The target is single-stranded DNA-binding protein, mitochondrial-like isoform X1, from Centruroides sculpturatus.

Target sequence: MNDCINQVTLLGRVGMDPQMRGSESNKVLIFTLATNTNYKYGSGETRQKTEWHRISVFREHLRSNLNQYLKKGSRVFVQGRIMYGEIKDSSGISHVTTTIVADDVVFLGDSRSRQIEQDED

Starting minibinder: SELRRELEEYGSVDFNIVKDFVEEYGTEELMEELEDISDDFGEAIEEAGEEEEGEVYEAALVLLLKLVDFVEEEYNQ

In silico complex, binder last:
């Protein structure tokens, strides 16, 4: 019985062309996604922080589509689950790893997409 | 193997398990074992489709890929 919720929703820009990692059976597509958070301080000053999220894609139809169309700078909506792992290195120091496993990725409109539709007309 | 079990069952790996493996069998055998485990996890993910059972193997495979990075760093020289 699963009485928990693990859901991450992100809207941002892709930071790298995607990478397909592994062999014939090791099929994971990986990219980074940037999101910006604006902080407003008591002084009224606003600062921006960029968070970089590692996205892993296992679903074959998503991998195929993203490998063909996703490029650095693409604006996408991602919904998925966050996962953590831990590796204790040879010195005994633990390294926490994290990734967001995408359940869905949706391309959003941008000026490049709008130009493509105009050219086809 | 103990390495496979650690990856699959707990979501964490102590690198000393890797070092013990290398001491007994060598780095080439380790990389073959990791590739075999990776292939098995990939097949399990495909067999599960969109079912929640596949999430265990997704987590395991992500961890395995990170472990490969550590192996390359430790034994690259």

All structures and binding effects described here are computed, not measured.

The starting design is the initial parent, the best design so far from which each variant is made. Its Phe15Tyr variant is predicted to weaken binding. Either residue, in the binder's helix 2, makes a backbone hydrogen bond with target Lys88 and rests against target Asp89. The added hydroxyl gains no partner, and binder Asp14 loses its contact with Lys88, which suggests a local disturbance.

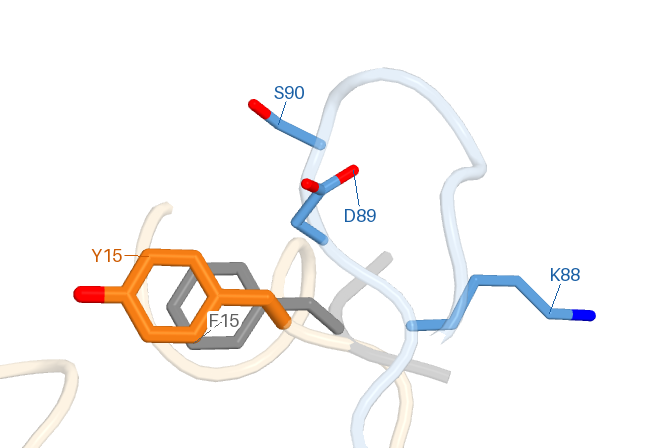
Phe15Tyr is shown with the old side chain in gray, the new one in orange, and target Lys88, Asp89 and Ser90 in blue. In every panel, a dashed line is a polar contact in that particular model; the description keeps to bonds found in a majority of the models.

Gly11His, in the loop before the binder's strand, is predicted to weaken binding greatly. Gly11 pairs its backbone with that of target Glu86, whereas the variant cannot be placed reliably on the target. Glycine fits tight spaces and adopts backbone angles that other residues disfavor, and either property may matter here.

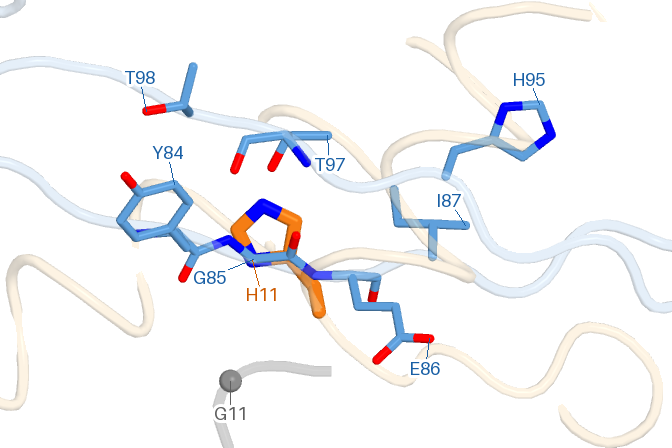
Gly11His is overlaid on the parent's pose, near target residues including Tyr84, Gly85, Glu86 and Ile87.

In helix 4, Asp69Gln is predicted to weaken binding. The aspartate forms a salt bridge with target Arg21, which the neutral glutamine only grazes. The loss of this charge pairing is the likely cost.

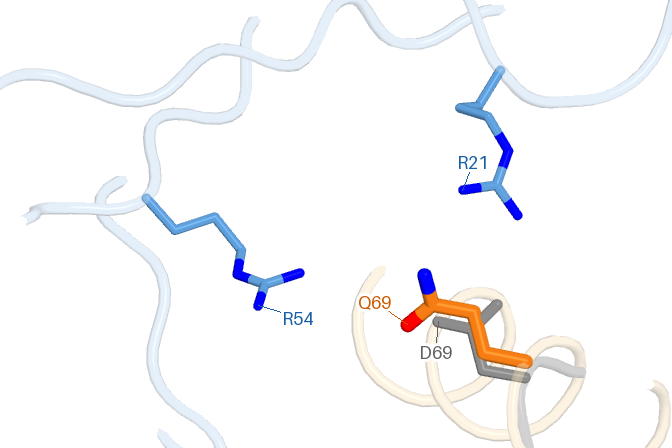
Asp69Gln appears beside target Arg21 and Arg54.

Much weaker binding is predicted for Leu63Phe, on the same helix. Leu63 lies against target Gly85 and Ile87, and with phenylalanine no dependable bound arrangement emerges. A leucine resting on a glycine sits close to the target's backbone, where a larger, rigid ring may not fit.

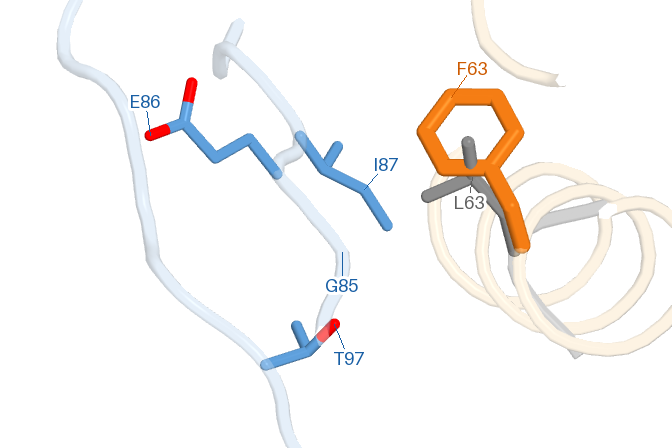
Leu63Phe is drawn with target Gly85, Glu86, Ile87 and Thr97.

The helix 2 change Lys19Ala is predicted to weaken binding. The long lysine reaches target Ser90, while alanine makes no lasting contact with the target. Side-chain reach thus appears useful here, even without a salt bridge.

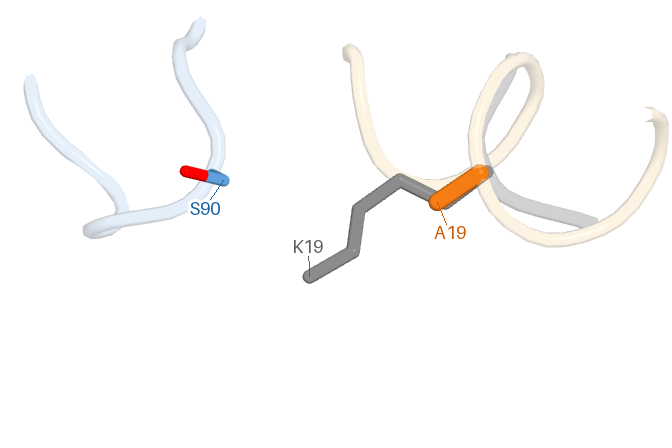
Lys19Ala is shown with target Ser90.

Together, Glu43Leu/Leu63Thr are predicted to weaken binding sharply. In the parent, Glu43 in helix 3 has no persistent target partner, while Leu63 covers target Gly85 and Ile87. The variant's position on the target is uncertain. A shorter, more polar threonine could leave that patch poorly covered, although the two changes cannot be judged separately.

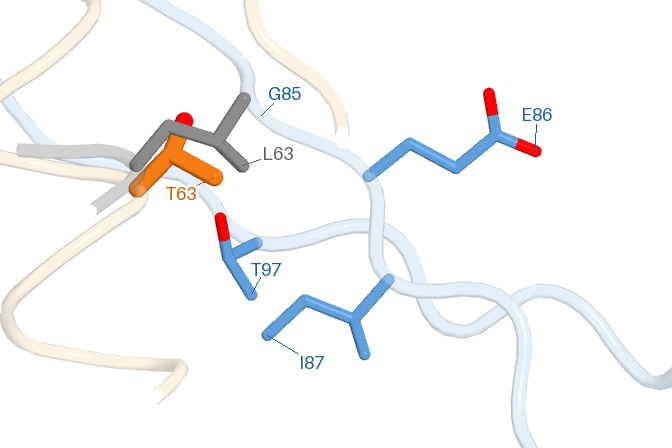
Leu63Thr is shown near target Gly85, Glu86, Ile87 and Thr97.

For Val13Glu, in the binder's strand, predicted binding is far weaker. Val13 forms backbone hydrogen bonds with target Glu86 and Lys88, and the variant yields no trustworthy complex. Valine's branched side chain favors an extended backbone, so glutamate may loosen the strand pairing, and it could also repel Glu86.

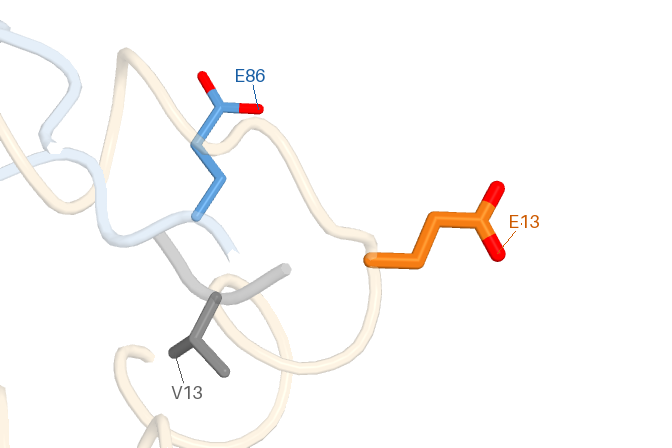
Val13Glu is superimposed on the parent's pose beside target Glu86.

Asp14Gln, one position along the strand, is also predicted to weaken binding greatly. Asp14 lies against target Lys88, but the variant's placement is too uncertain to assign contacts. A short, negatively charged side chain may suit the neighborhood of this lysine better than a longer, neutral one.

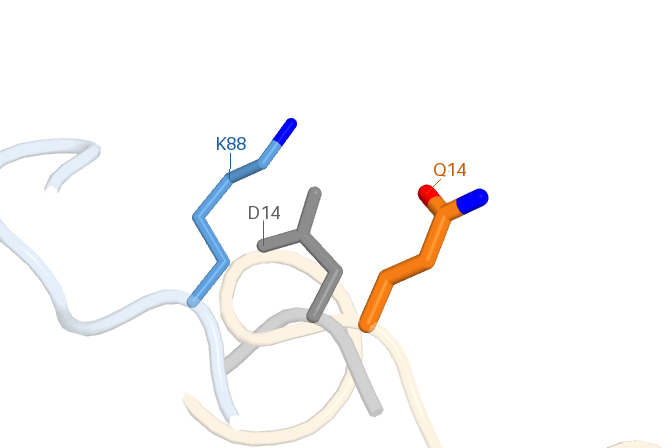
Asp14Gln is overlaid on the parent's pose next to target Lys88.

At the same position, Asp14Ser is predicted to weaken binding, though less severely. Serine only brushes target Lys88, and binder Ser12 loses its packing against target Glu86. Both neutral replacements fall short of aspartate, consistent with a role for its charge, its shape or both.

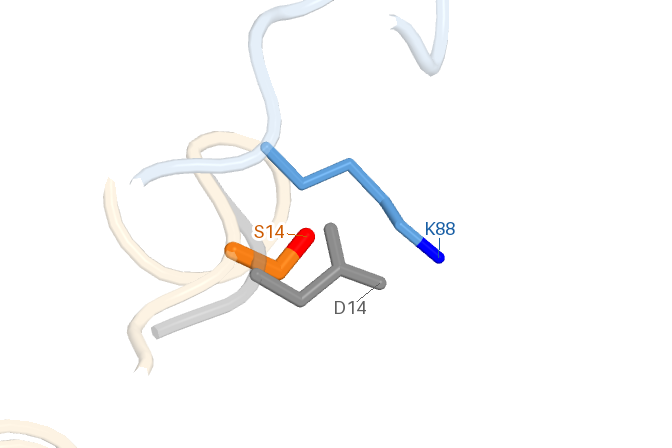
Asp14Ser appears with target Lys88.

Glu74Ala, near the end of helix 4, leaves predicted binding essentially unchanged and is not kept. A glancing contact with target Ser90 disappears, while the backbone of binder Ser38 gains a hydrogen bond to target Asn26. The glutamate seems to contribute little at this edge of the interface.

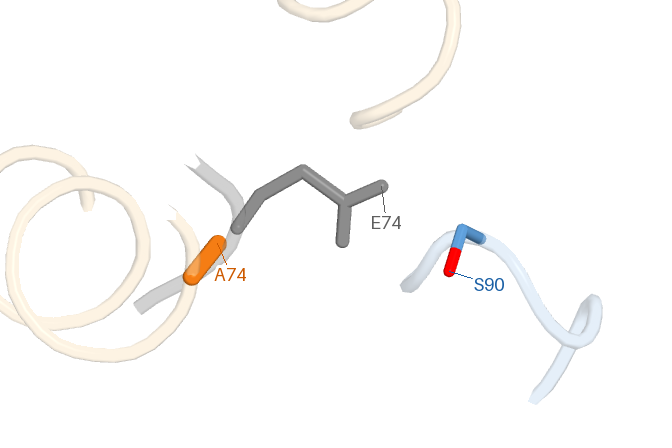
Glu74Ala is drawn beside target Ser90.

Thr27Leu, in helix 3, is predicted to strengthen binding, and this variant becomes the parent. Neither side chain makes sustained contact with the target. The hydrogen bond from binder Ser38 to target Asn26 appears again, but it accompanies Glu74Ala without benefit, so the contacts do not explain the gain. Leucine's greater preference for helices might stabilize the binder itself.

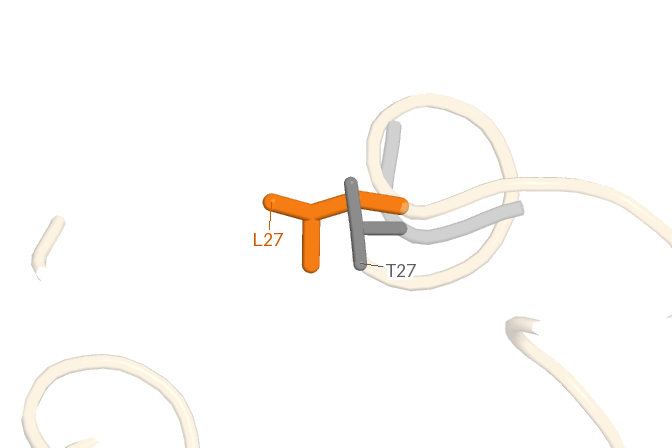
Thr27Leu is shown with no target residue near enough to draw.

The paired helix 4 changes Glu55Gln/Leu65Gln are predicted to weaken binding. Gln55 still lies against target Arg81 but gives up the salt bridge. Gln65 retains the leucine's packing and backbone hydrogen bond with target Arg21, yet loses the hydrophobic contact with target Val28. Either loss could be responsible, and a salt bridge gained between binder Glu50 and target Arg59 apparently does not compensate.

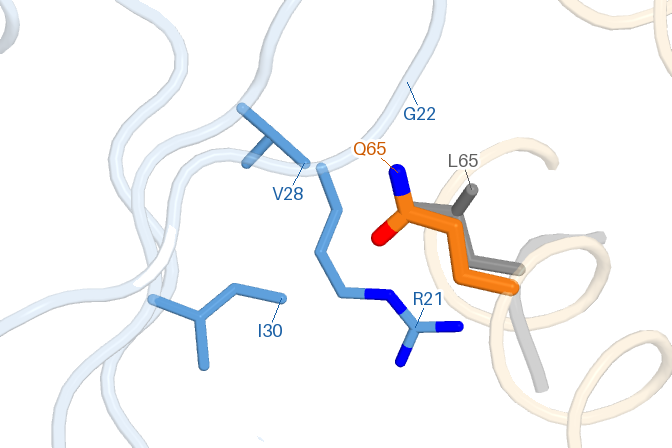
Leu65Gln is shown among target Arg21, Gly22, Val28 and Ile30.

Gly42Leu, in helix 3, is predicted to strengthen binding and is carried forward with Thr27Leu. Where glycine scarcely reaches target Asn26, leucine settles against Asn26, Val28 and Phe58, plausibly burying more nonpolar target surface. Elsewhere, binder Val13, Ile45 and Glu46 gain contacts with target Ile87, Arg59 and Glu60, respectively, while binder Ser38 and Asp39 lose hydrogen bonds. The benefit may therefore include a wider adjustment of the fit.

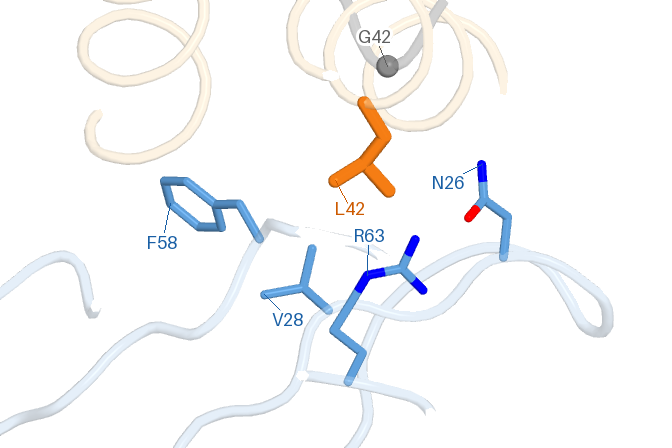
Gly42Leu appears with target Asn26, Val28, Phe58 and Arg63.

With Leu61Ser/Lys66His, both in helix 4, binding is predicted to strengthen, and the pair joins the parent. Ser61 keeps the leucine's contact with target Phe58. Lys66 rests on target Ile87 and Thr97, whereas His66 lies against target Arg54 and Thr97 and hydrogen bonds to the Thr98 backbone and to Thr99. A mostly neutral ring able to donate and accept hydrogen bonds seems well suited to this polar patch beside an arginine, but neither change is tested alone. Other contacts shift too: binder Glu50 gains a salt bridge to target Arg59, and binder Asp14 leaves target Lys88.

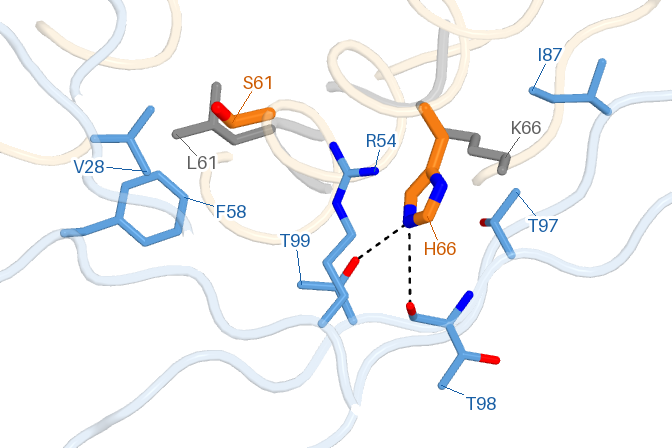
Leu61Ser/Lys66His is shown with target residues including Arg54, Phe58, Thr97, Thr98 and Thr99.

Glu52Leu, early in helix 4, makes no appreciable difference to predicted binding, so the parent stands. Glutamate only skims target Asn2, and leucine finds no stable partner. The salt bridge between binder Glu50 and target Arg59 is lost, suggesting that it is dispensable.

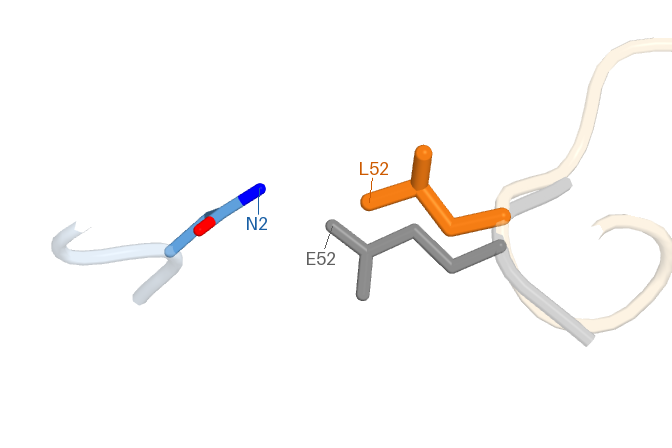
Glu52Leu is drawn with target Asn2.

The reversion Leu42Gly leaves predicted binding about the same, and Leu42 is retained. Packing against target Asn26, Lys27, Val28 and Phe58 gives way to faint contact with Ser25 and Asn26. New hydrogen bonds, from binder Ser12 to target Glu86 and from binder Ser38 to target Ser23 and Asn26, may compensate. Leucine's earlier advantage thus seems to depend on context, since it is not evident once Ser61 and His66 are present.

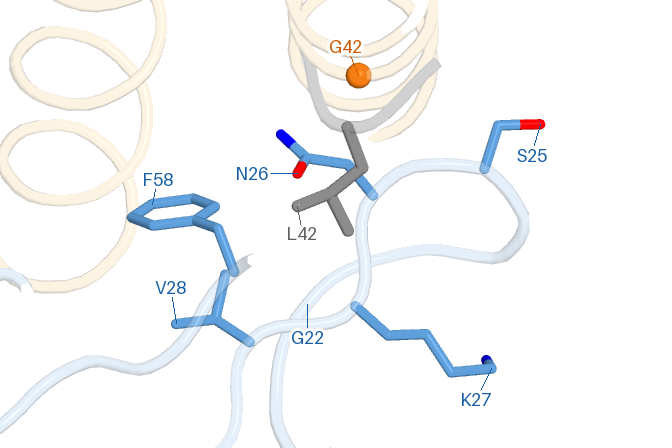
Leu42Gly is shown near target residues including Ser25, Asn26, Lys27, Val28 and Phe58.

Gly11Met is predicted to weaken binding severely. The parent's loop still forms its backbone hydrogen bond with target Glu86, but the variant has no well-defined position on the target. That flexible methionine fares like histidine supports the inference that this loop needs glycine's small size or backbone freedom.

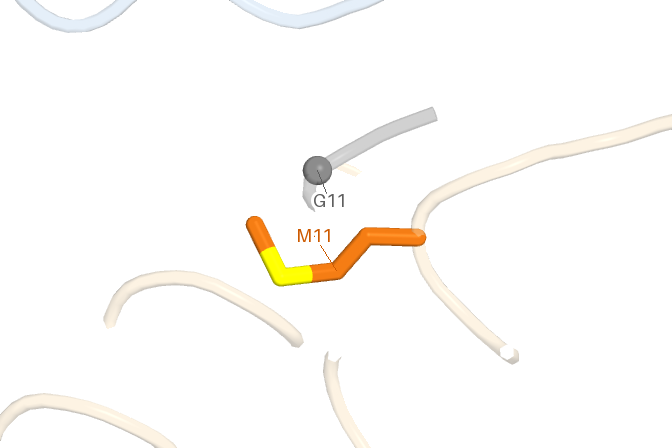
Gly11Met appears with no target residue close enough to include.

Weaker binding is predicted for Asp69Thr. In this parent, Asp69 forms its salt bridge with target Arg54, while threonine instead hydrogen bonds to target Arg21. Binder Val13 and Phe15 gain contact with target Ile87, but binder Leu42 and Glu50 lose target Lys27 and Arg59, respectively. As with glutamine, a neutral polar group seems a poor substitute for a carboxylate near these arginines.

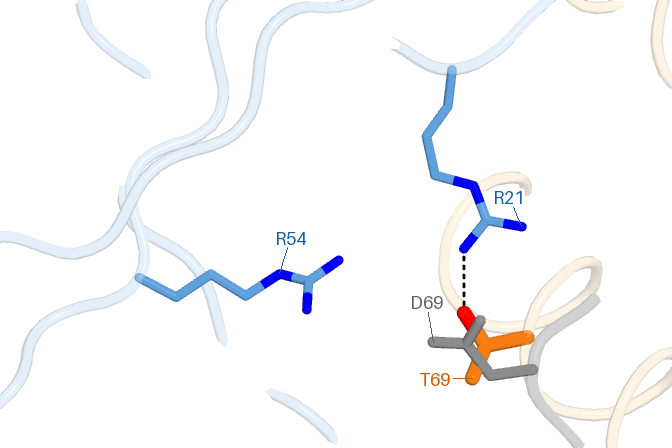
Asp69Thr is shown beside target Arg21 and Arg54.

Glu58Trp, in the binder's helix 4, is predicted to weaken binding. Glutamate lies against target Phe58 and Met83 and forms a salt bridge with Arg81. Tryptophan keeps that packing and spreads onto target Arg59, Arg81 and Val101, but cannot pair charges, and binder Glu50 also loses its salt bridge. The broader contact apparently does not repay the loss of charge complementarity.

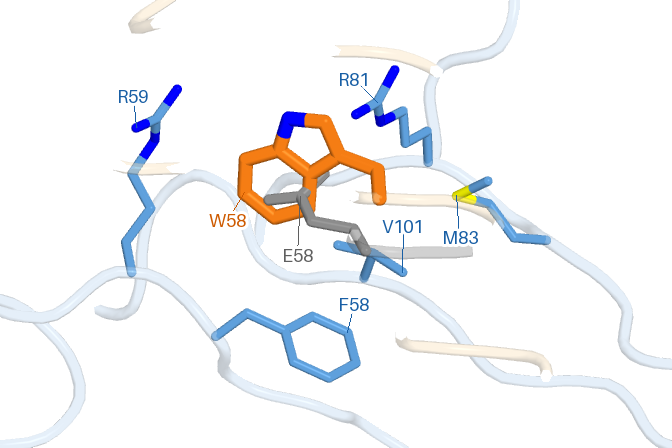
Glu58Trp is drawn among target Phe58, Arg59, Arg81, Met83 and Val101.

The best design overall carries Thr27Leu/Gly42Leu/Leu61Ser/Lys66His. These changes together are predicted to strengthen binding greatly over the starting design, and the interface is modelled with confidence.

Final sequence: SELRRELEEYGSVDFNIVKDFVEEYGLEELMEELEDISDDFLEAIEEAGEEEEGEVYEAASVLLLHLVDFVEEEYNQ

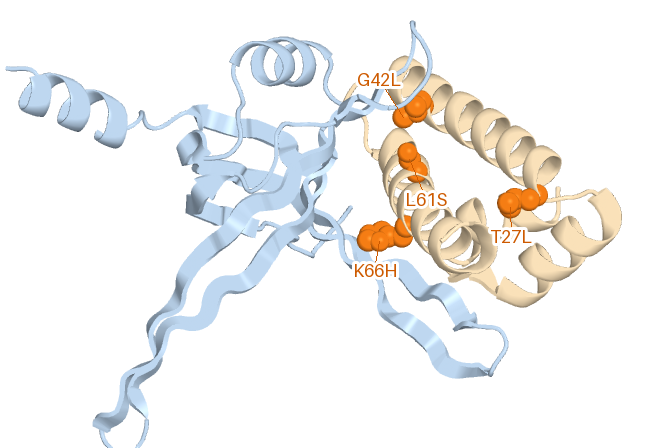
The whole final complex shows the target in pale blue and the binder in pale orange, with side chains that differ from the start as orange spheres.

The predictions favor a binder that pairs its backbone with target Glu86 and Lys88 and lays a helix across the neighboring strands. In the pairing segment, they prefer glycine at position 11, strand-forming valine at 13, aspartate at 14 and phenylalanine at 15, followed by a long side chain at 19 to reach target Ser90. Along helix 4, binder Val62, Leu63, Leu65, Leu67 and Phe70 cover a largely nonpolar surface that includes target Val28, Phe58, Met83, Gly85 and Ile87, although only Leu63 is probed by itself. Acidic residues at binder positions 58 and 69, and possibly 55, suit the target's arginines. Hydrogen-bonding histidine at 66 is favored together with serine at 61, leucine at 27 appears to help indirectly, and leucine at 42 helps in one background but is optional in another.

The changes to avoid, on these predictions, are bulky side chains at position 11, negative charge at 13, phenylalanine at 63, and neutral replacements for the acids at 14, 58 and 69, even when the replacement touches more of the target.